# Nanobody variants against an AcrR-family regulator

The target is an AcrR-family DNA-binding transcriptional regulator from Paenibacillaceae.

Target sequence: MTQKAKWKRKLILQGAASVFIRKGYNATTMQDIVEECGISRGGLYLYFDSTETIFYTLLMENSQSMELDFMHMMAESQSFREIMECFFDEQQAELFHAEQSMMTATYEFFLAHKSEQDKRFLQEQYDRSVTSLLRVLEYGVARNEVRFHDPEQIVRHIILSIEGIRIYTVSVGVSHNMIEGQIEMLKSLVMGFEHRFGMRGDSEC

Starting nanobody, numbered sequentially rather than by an antibody scheme: QLQLVESGGGLVQAGGSMRLSCAASRNVNIPMMGWHRQAPGKQRELVAKIIDDITEYADSVKGRFTISRDNTKNTVYLQMNSLKVEDTAVYYCAASGSSFALYYWGQGTQVTVSS

This is the structural model for those sequences.
């Protein structure tokens, strides 16, 4: 793929994501994406044949982006705490700004795509997320920063809990205080050091 | 956590120029930054965006507006020349990470072009 073709593909994906955020998955058409990107209809179809294919691509690239970000932070020898705080900060930011995210469109896509092939794809994205976060936990253990009896179960719990908060957020809305509280509880599963009863300064003062 | 702060709006006569700026609150990997606008009673529309080094403009502003970016400050600028009354709108800064899964929006800055 030429450099110009890679640029065009990125522009299409960025434009499509913005339409999916604005209109949701079910209401988005190829024409919407043509108009958003300011390209010809033929130009769009050279890269993607459907909104479904575009959405699959965005989901895959989101998983890859997260994986690459973790790998970069570990290669730079960032601490386990720094990496996990970055992860939770990103989850919290998305939850605080759900209406500016692909969150709603993603659940529309999941509910609309229930073939065995779709289920395998979605399972693969979940497994990739588990693997990526598990690598971070294993990195922390290898550096003697943390210790876990069952890191895979902790990771699965974190991911499923976040999914639960996300679906509740898109359906009925969740206060920022509740989101913060839930994220803090999940942080405690991997960082295990914070506060005793009374929080912060009460414990030894 | 990422916050976008716009500045530079105000009142200007038709034919005049104005420069908007938008700073991201922290230094993170933000491949896309851009500007949208919303006139009263109209939908928010793209004005200009920059993805890595690639710029894109709405047809209505091509040749008059220029988007640019200071990579060291994660700050995007919109130079608006030859302003028209129809450019009157609230201008919003936007940013997105490499996955494009989440867009961050500023509070907006009013640009008013008088005839």
């Amino acid at each position: 793929m030429t450099q110009k073709a890679k640029w065009k593909r990125k522009l299409i994906l960025q434009g499509a994501a913005s339409v999916f955020i604005r209109k949701g998955y079910n209401a988005t058409t190829m024409q919407d994406i043509v108009e958003e990107c300011g390209i010809s209809r033929g130009g769009l179809y050279l890269y993607f044949d459907s909104t479904e294919t575009i959405f699959y691509t965005l989901l895959m690239e989101n998983s890859q982006s997260m994986e690459l970000d973790f790998m970069h932070m570990m290669a730079e020898s960032q601490s386990f705490r720094e990496i996990m705080e970055c992860f939770f900060d990103e989850q919290q930011a998305e939850l605080f700004h759900a209406e500016q995210s692909m969150m709603t469109a993603t659940y529309e896509f999941f509910l609309a795509h229930k073939s065995e092939q779709d289920k395998r794809f979605l399972q693969e994205q979940y497994d990739r997320s588990v693997t990526s976060l598990l690598r971070v936990l294993e990195y922390g253990v290898a550096r003697n920063e943390v210790r876990f009896h069952d890191p895979e179960q902790i990771v699965r719990h974190i991911i499923l809990s976040i999914e639960g908060i996300r679906i509740y957020t898109v359906s009925v809305g969740v206060s920022h205080n509740m989101i913060e509280g839930q994220i803090e509880m999940l942080k405690s599963l991997v960082m295990g050091f914070e506060h005793r009863f009374g929080m912060r300064g009460d414990s030894e003062c | 956590q990422l916050q976008l702060v716009e500045s530079g709006g105000g009142l200007v006569q038709a034919g005049g120029s104005m420069r908007l700026s938008c700073a991201a609150s922290r230094n993170v990997n933000i491949p896309m930054m851009g500007w949208h606008r919303q006139a009263p009673g109209k939908q928010r529309e793209l004005v200009a965006k920059i993805i890595d080094d690639i710029t894109e403009y709405a047809d209505s502003v091509k040749g008059r507006f220029t988007i640019s970016r200071d990579n060291t400050k994660n700050t995007v600028y919109l130079q608006m020349n030859s302003l028209k009354v129809e450019d009157t709108a609230v201008y919003y800064c936007a940013a997105s990470g490499s996955s494009f899964a989440l867009y961050y929006w500023g509070q907006g800055t009013q640009v008013t072009v008088s005839s």

All structures and changes in binding are computational predictions, not measurements.

## Design 1: L102→N

Binder L102, in CDR3, rests against target A93, E94, Q100 and S101. With asparagine here, computed binding goes down sharply, and the starting sequence remains the working design. The variant cannot be placed reliably on the target, possibly because a polar amide is costlier to bury than leucine.

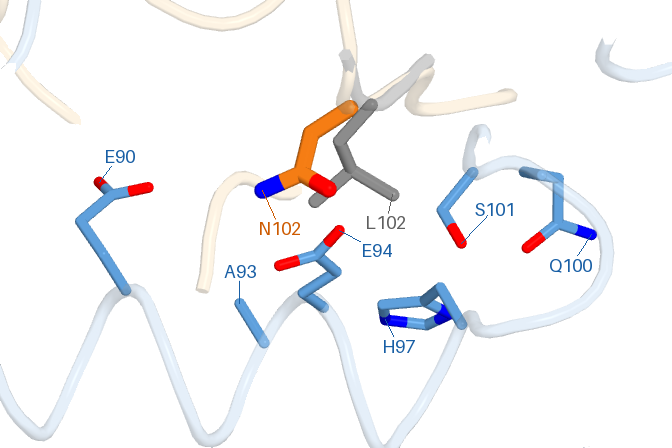
L102→N overlaid on the earlier pose, with the old side chain gray, the new one orange and target residues, including A93, E94, Q100 and S101, blue. These views use one predicted model apiece and draw its polar contacts as dashes; the description keeps to bonds found in a majority of the models.

## Design 2: Y103→D

In CDR3, Y103 hydrogen-bonds to target Q14, contacts target I21 and pairs its backbone with that of target Q100. The aspartate variant ranks far lower and is dropped. Its binding geometry is uncertain, but a short, charged side chain probably suits the nonpolar surface of I21 poorly.

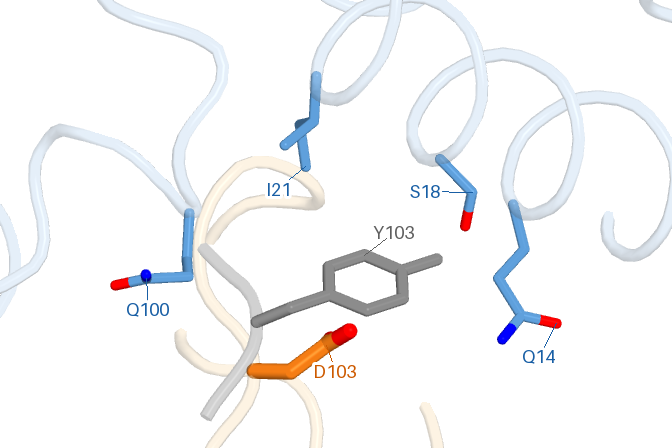
Y103→D beside target Q14, S18, I21 and Q100.

## Design 3: Y103→I

Isoleucine replaces the same tyrosine, which touches target Q14, I21 and Q100. Computed binding goes up substantially, and this becomes the working design. I103 gives up the Q14 hydrogen bond, keeps the backbone bond to Q100 and sits against target S18 and I21. A compact hydrophobic fit on this helix appears to matter more than the lost bond.

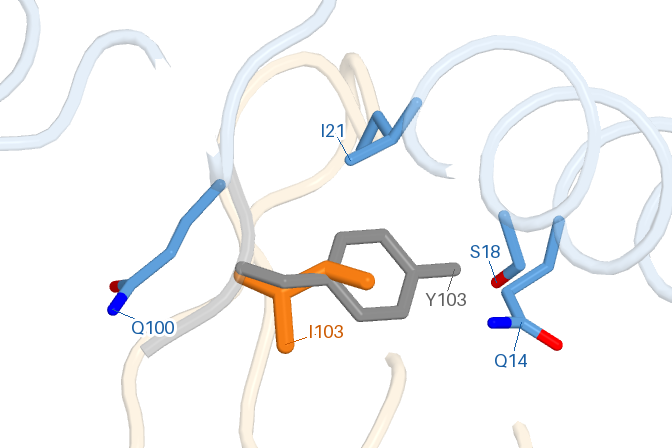
Y103→I beside target Q14, S18, I21 and Q100.

## Design 4: S99→R

S99 in CDR3 lies against target N62 and hydrogen-bonds to it. Arginine is predicted to be deleterious, so serine stays. R99 contacts target N62, S65 and M66 and forms salt bridges with target D69 and E90, but lacks the N62 hydrogen bond. The new ion pairs may not repay the cost of desolvating and ordering a long side chain.

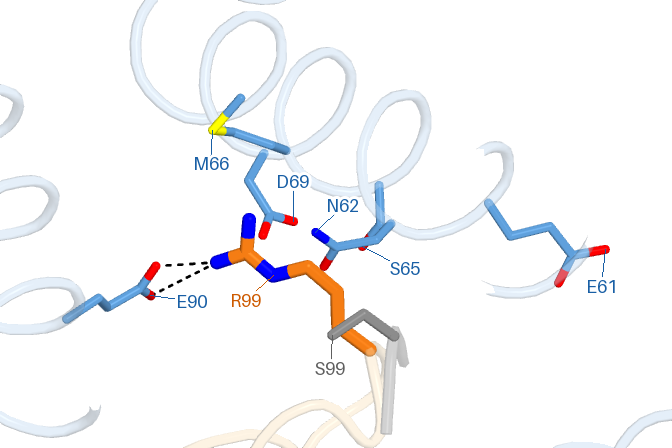
S99→R among target N62, S65, M66, D69 and E90.

## Design 5: F100→M

The ring of CDR3 residue F100 lies across target K10, L13 and Q14. With methionine, the design ranks lower and is set aside. M100 keeps L13 and Q14 but loses K10, while binder S98 gains hydrogen bonds to target S65 and D69. A flexible chain probably covers this helical patch less well than a flat ring.

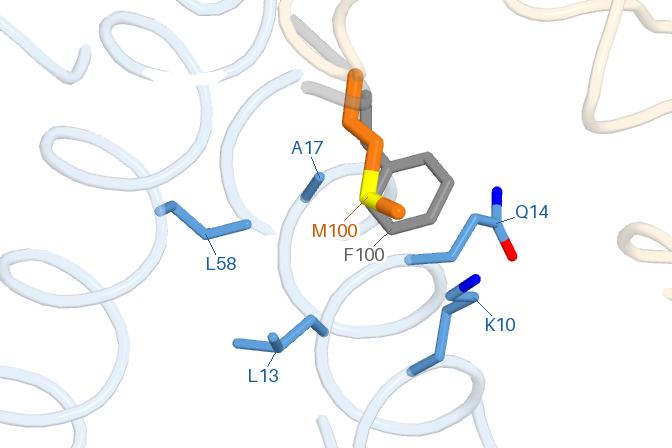
F100→M with target K10, L13, Q14, A17 and L58.

## Design 6: E56→N

E56 in CDR2 leans on target L11. Asparagine is predicted to be beneficial and joins Y103→I in the working design. N56 only grazes target L11 and C37, so added packing does not explain the gain. Removing a charge from beside a leucine may be what helps.

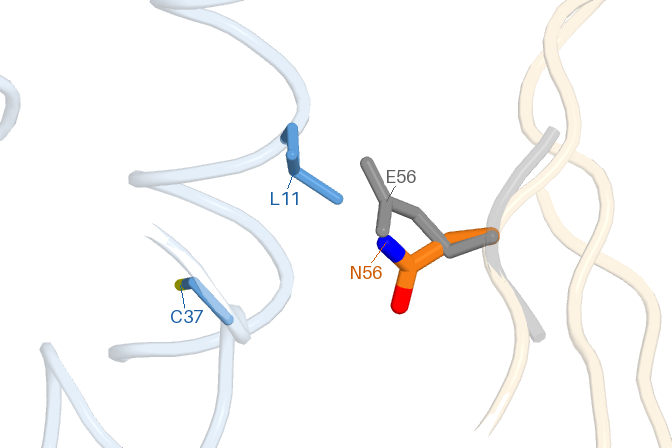
E56→N near target L11 and C37.

## Design 7: I54→G

In the working design, CDR2 residue I54 contacts target W7. Computed binding goes up with glycine, and the mutation is carried forward. G54 hardly reaches W7, but the backbone of binder I51 gains a hydrogen bond to it; elsewhere, binder V28 loses contact with target C205. Removing the side chain plausibly lets the loop settle more favorably beside the tryptophan.

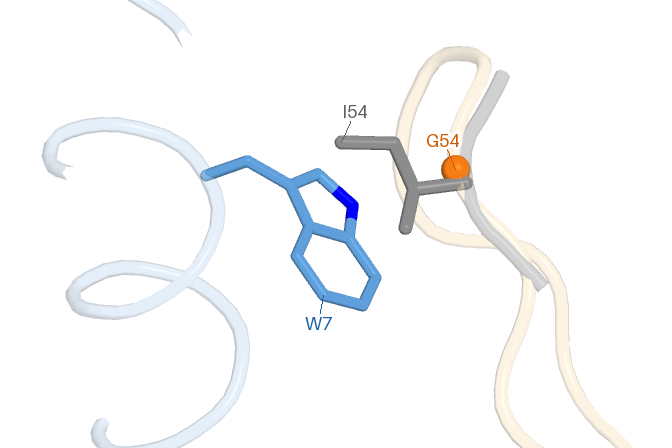
I54→G next to target W7.

## Design 8: G54→D

Aspartate replaces the new glycine, which only brushes target W7. This design ranks lower, and glycine is retained. D54 presses against W7, and the backbone hydrogen bond from binder I51 disappears. Both isoleucine and aspartate lack this bond, suggesting that a side chain here interferes with it.

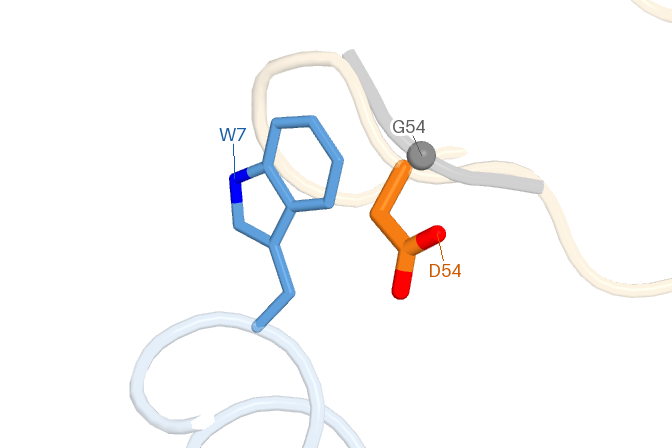
G54→D next to target W7.

## Design 9: T55→P

T55 in CDR2 makes only marginal contact with target W7. Proline is predicted to be neutral and is not adopted. P55 is equally peripheral, although the backbone of binder G54 gains a hydrogen bond to W7. The loop seems to tolerate the added rigidity without profiting from it.

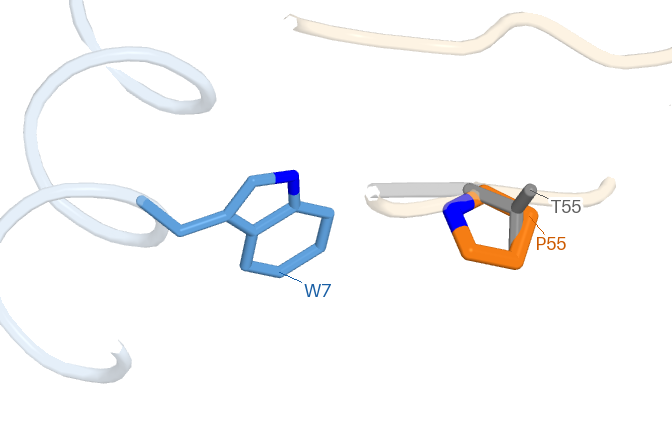
T55→P near target W7.

## Design 10: I51→K

I51 in CDR2 nestles among target K10, L11 and Q14, with its backbone bonded to target W7. Lysine is predicted to be strongly deleterious, so isoleucine stays. No dependable pose emerges. Lost hydrophobic packing and a positive charge beside target K10 are plausible causes.

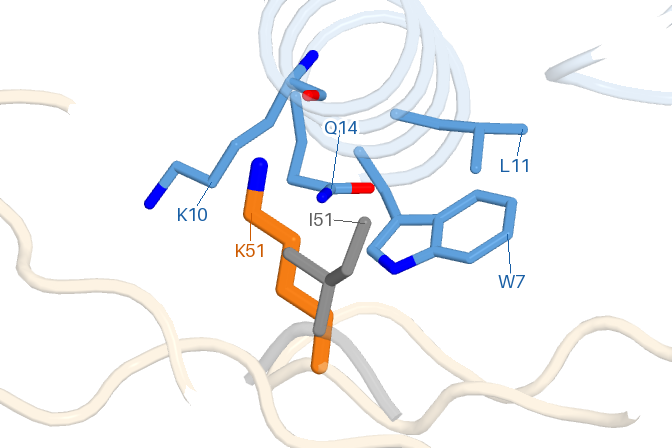
I51→K overlaid on the earlier pose, with target W7, K10, L11 and Q14.

## Design 11: F100→Q

Glutamine takes the place of the ring spanning target K10, L13 and Q14. Computed binding goes down, and the mutation is discarded. Q100 holds only Q14. Binder S98 again gains hydrogen bonds to target S65 and D69, which apparently cannot offset the lost nonpolar contact.

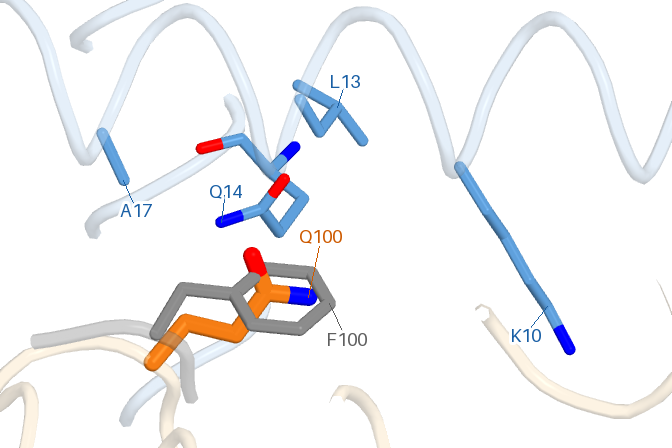
F100→Q with target K10, L13, Q14 and A17.

## Design 12: A101→F

A101 in CDR3 shares a backbone-to-backbone hydrogen bond with target M102. The phenylalanine variant ranks about level with the working design, which keeps alanine. F101 preserves the bond and adds packing against target L58, L59, N62 and M102. The contacts do not explain why this brings no gain.

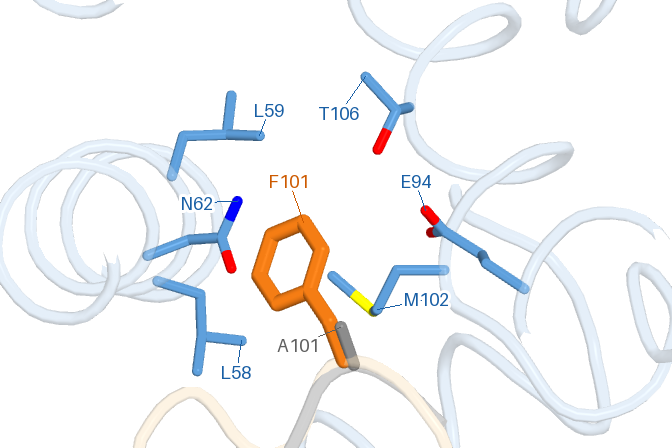
A101→F among target L58, L59, N62 and M102.

## Design 13: F100→V

F100, which covers target K10, L13 and Q14, is changed to valine. The design ranks far lower and is not kept. V100 touches target Q14 and A17 but neither K10 nor L13, and binder K49 stops packing against Q14. Valine is probably too short to fill the site, and the disturbance to K49 may add to the penalty.

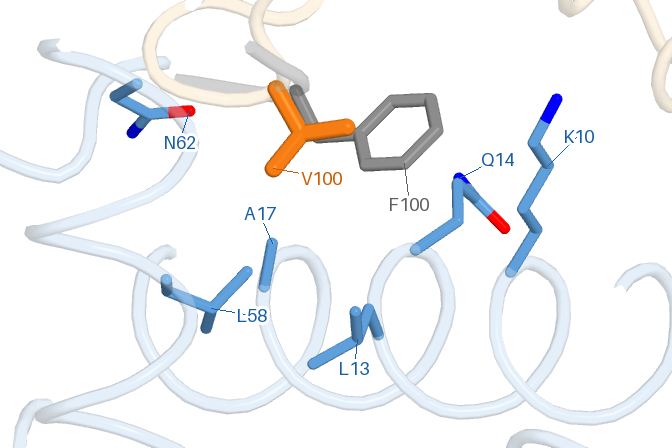
F100→V with target K10, L13, Q14 and A17.

## Design 14: F100→E

Glutamate is substituted for the same ring over target K10, L13 and Q14. The mutation is predicted to be deleterious and is left out. E100 contacts target Q14 and L58 and forms no salt bridge with K10. The backbones of binder Q1 and S98 gain hydrogen bonds to target D89 and S65, respectively, but a carboxylate likely fits poorly among these leucines.

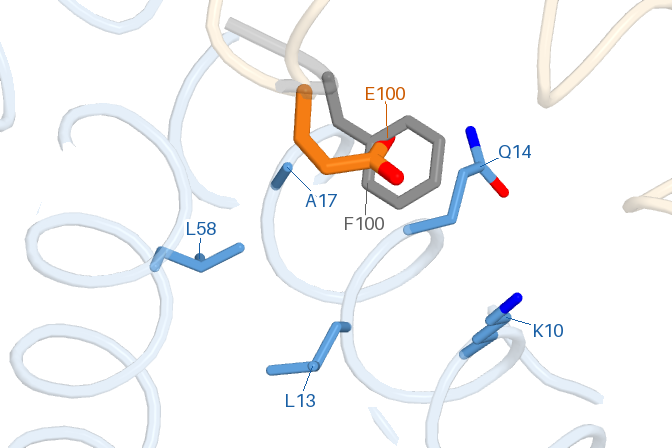
F100→E with target K10, L13, Q14 and L58.

## Design 15: F100→I

Isoleucine replaces F100 at its contact with target K10, L13 and Q14. Computed binding goes down, so phenylalanine remains. I100 reaches target L13, Q14, A17 and L58 but, like the other replacements, misses K10. Hydrophobicity alone seems insufficient without the ring's shape and reach.

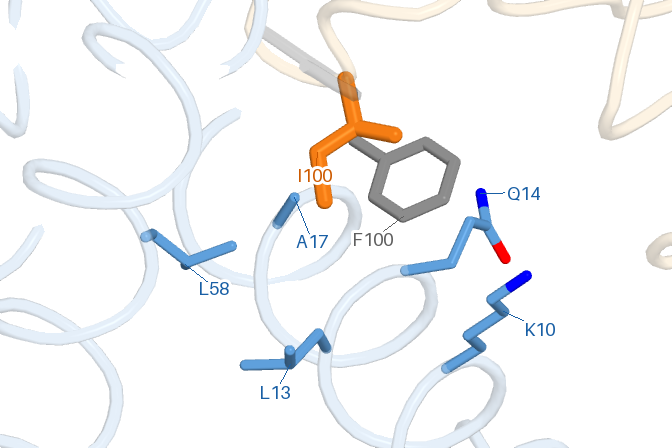
F100→I with target K10, L13, Q14, A17 and L58.

## Design 16: S99→Q

S99, the hydrogen-bond partner of target N62, becomes glutamine. Computed binding is essentially unchanged, and serine is kept. Q99 only skims target N62 and S65. Binder A101 gains contact with target M102, while binder F100 and L102 lose target K10 and A93, respectively. These shifts may balance, and they suggest that neither the N62 bond nor the F100 contact with K10 is indispensable.

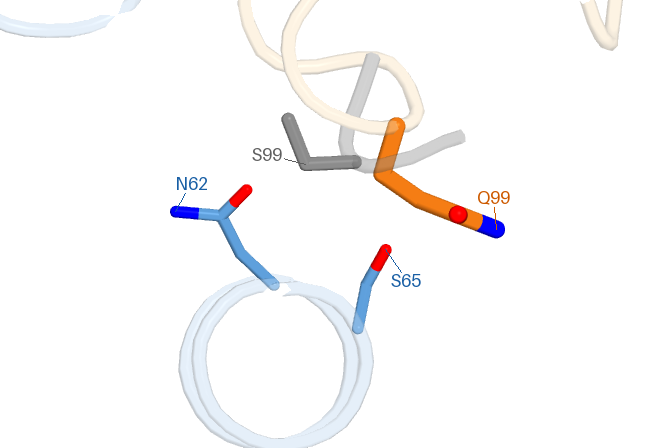
S99→Q near target N62 and S65.

## Design 17: A101→L

Leucine replaces A101, whose backbone pairs with that of target M102. The change is predicted to be neutral and is not carried forward. L101 keeps the bond and lies against target L58, N62 and M102. As with phenylalanine, the backbone pairing seems to count for more than side-chain size.

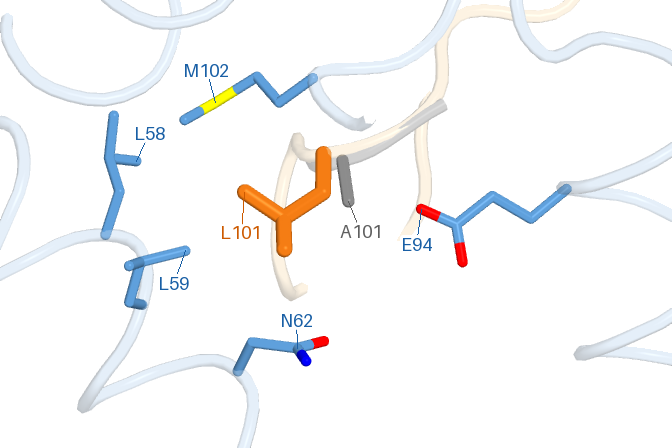
A101→L among target L58, L59, N62 and M102.

## Final design: I54→G, E56→N and Y103→I

The best design overall carries these three mutations and ranks far higher than the starting nanobody. Its interface is predicted with confidence. In this complex, binder N56 rests on target L11 and hydrogen-bonds to the backbone of target C37.

Final sequence: QLQLVESGGGLVQAGGSMRLSCAASRNVNIPMMGWHRQAPGKQRELVAKIIDDGTNYADSVKGRFTISRDNTKNTVYLQMNSLKVEDTAVYYCAASGSSFALIYWGQGTQVTVSS

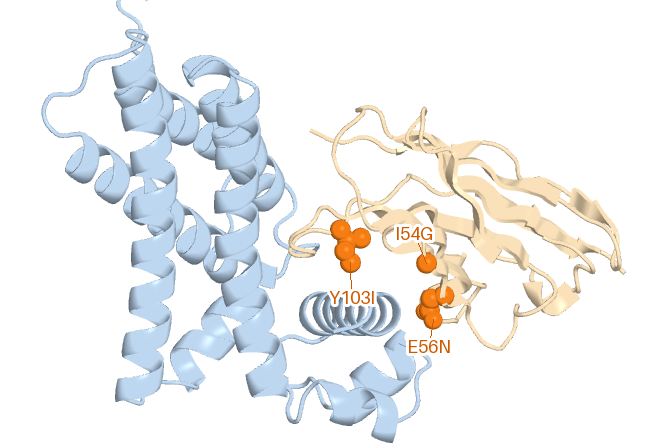
The whole final complex, with the target pale blue, the binder pale orange and the side chains that differ from the start as orange spheres.

## What the target wants from a binder

The predictions favor well-fitted hydrophobic side chains along the target helix running from W7 to I21: isoleucine at binder position 51, phenylalanine at 100 and isoleucine in preference to tyrosine at 103. Binder K49 adds a hydrogen bond to target Q14, and binder D52 a salt bridge to target K10, though neither is tested by mutation. At the target loop around Q100 to M102, the favored design uses leucine at binder position 102, flanked by backbone hydrogen bonds from 101 and 103.

In CDR2, the predictions prefer glycine at 54, beside target W7, and asparagine over glutamate at 56, beside target L11. Proline at 55, glutamine at 99 and larger hydrophobic residues at 101 are tolerated without predicted benefit. The changes to avoid are lysine at 51, asparagine at 102, aspartate at 103 and loss of the ring at 100, especially to valine, followed by aspartate at 54 and arginine at 99. Extra contacts alone do not reliably raise computed binding.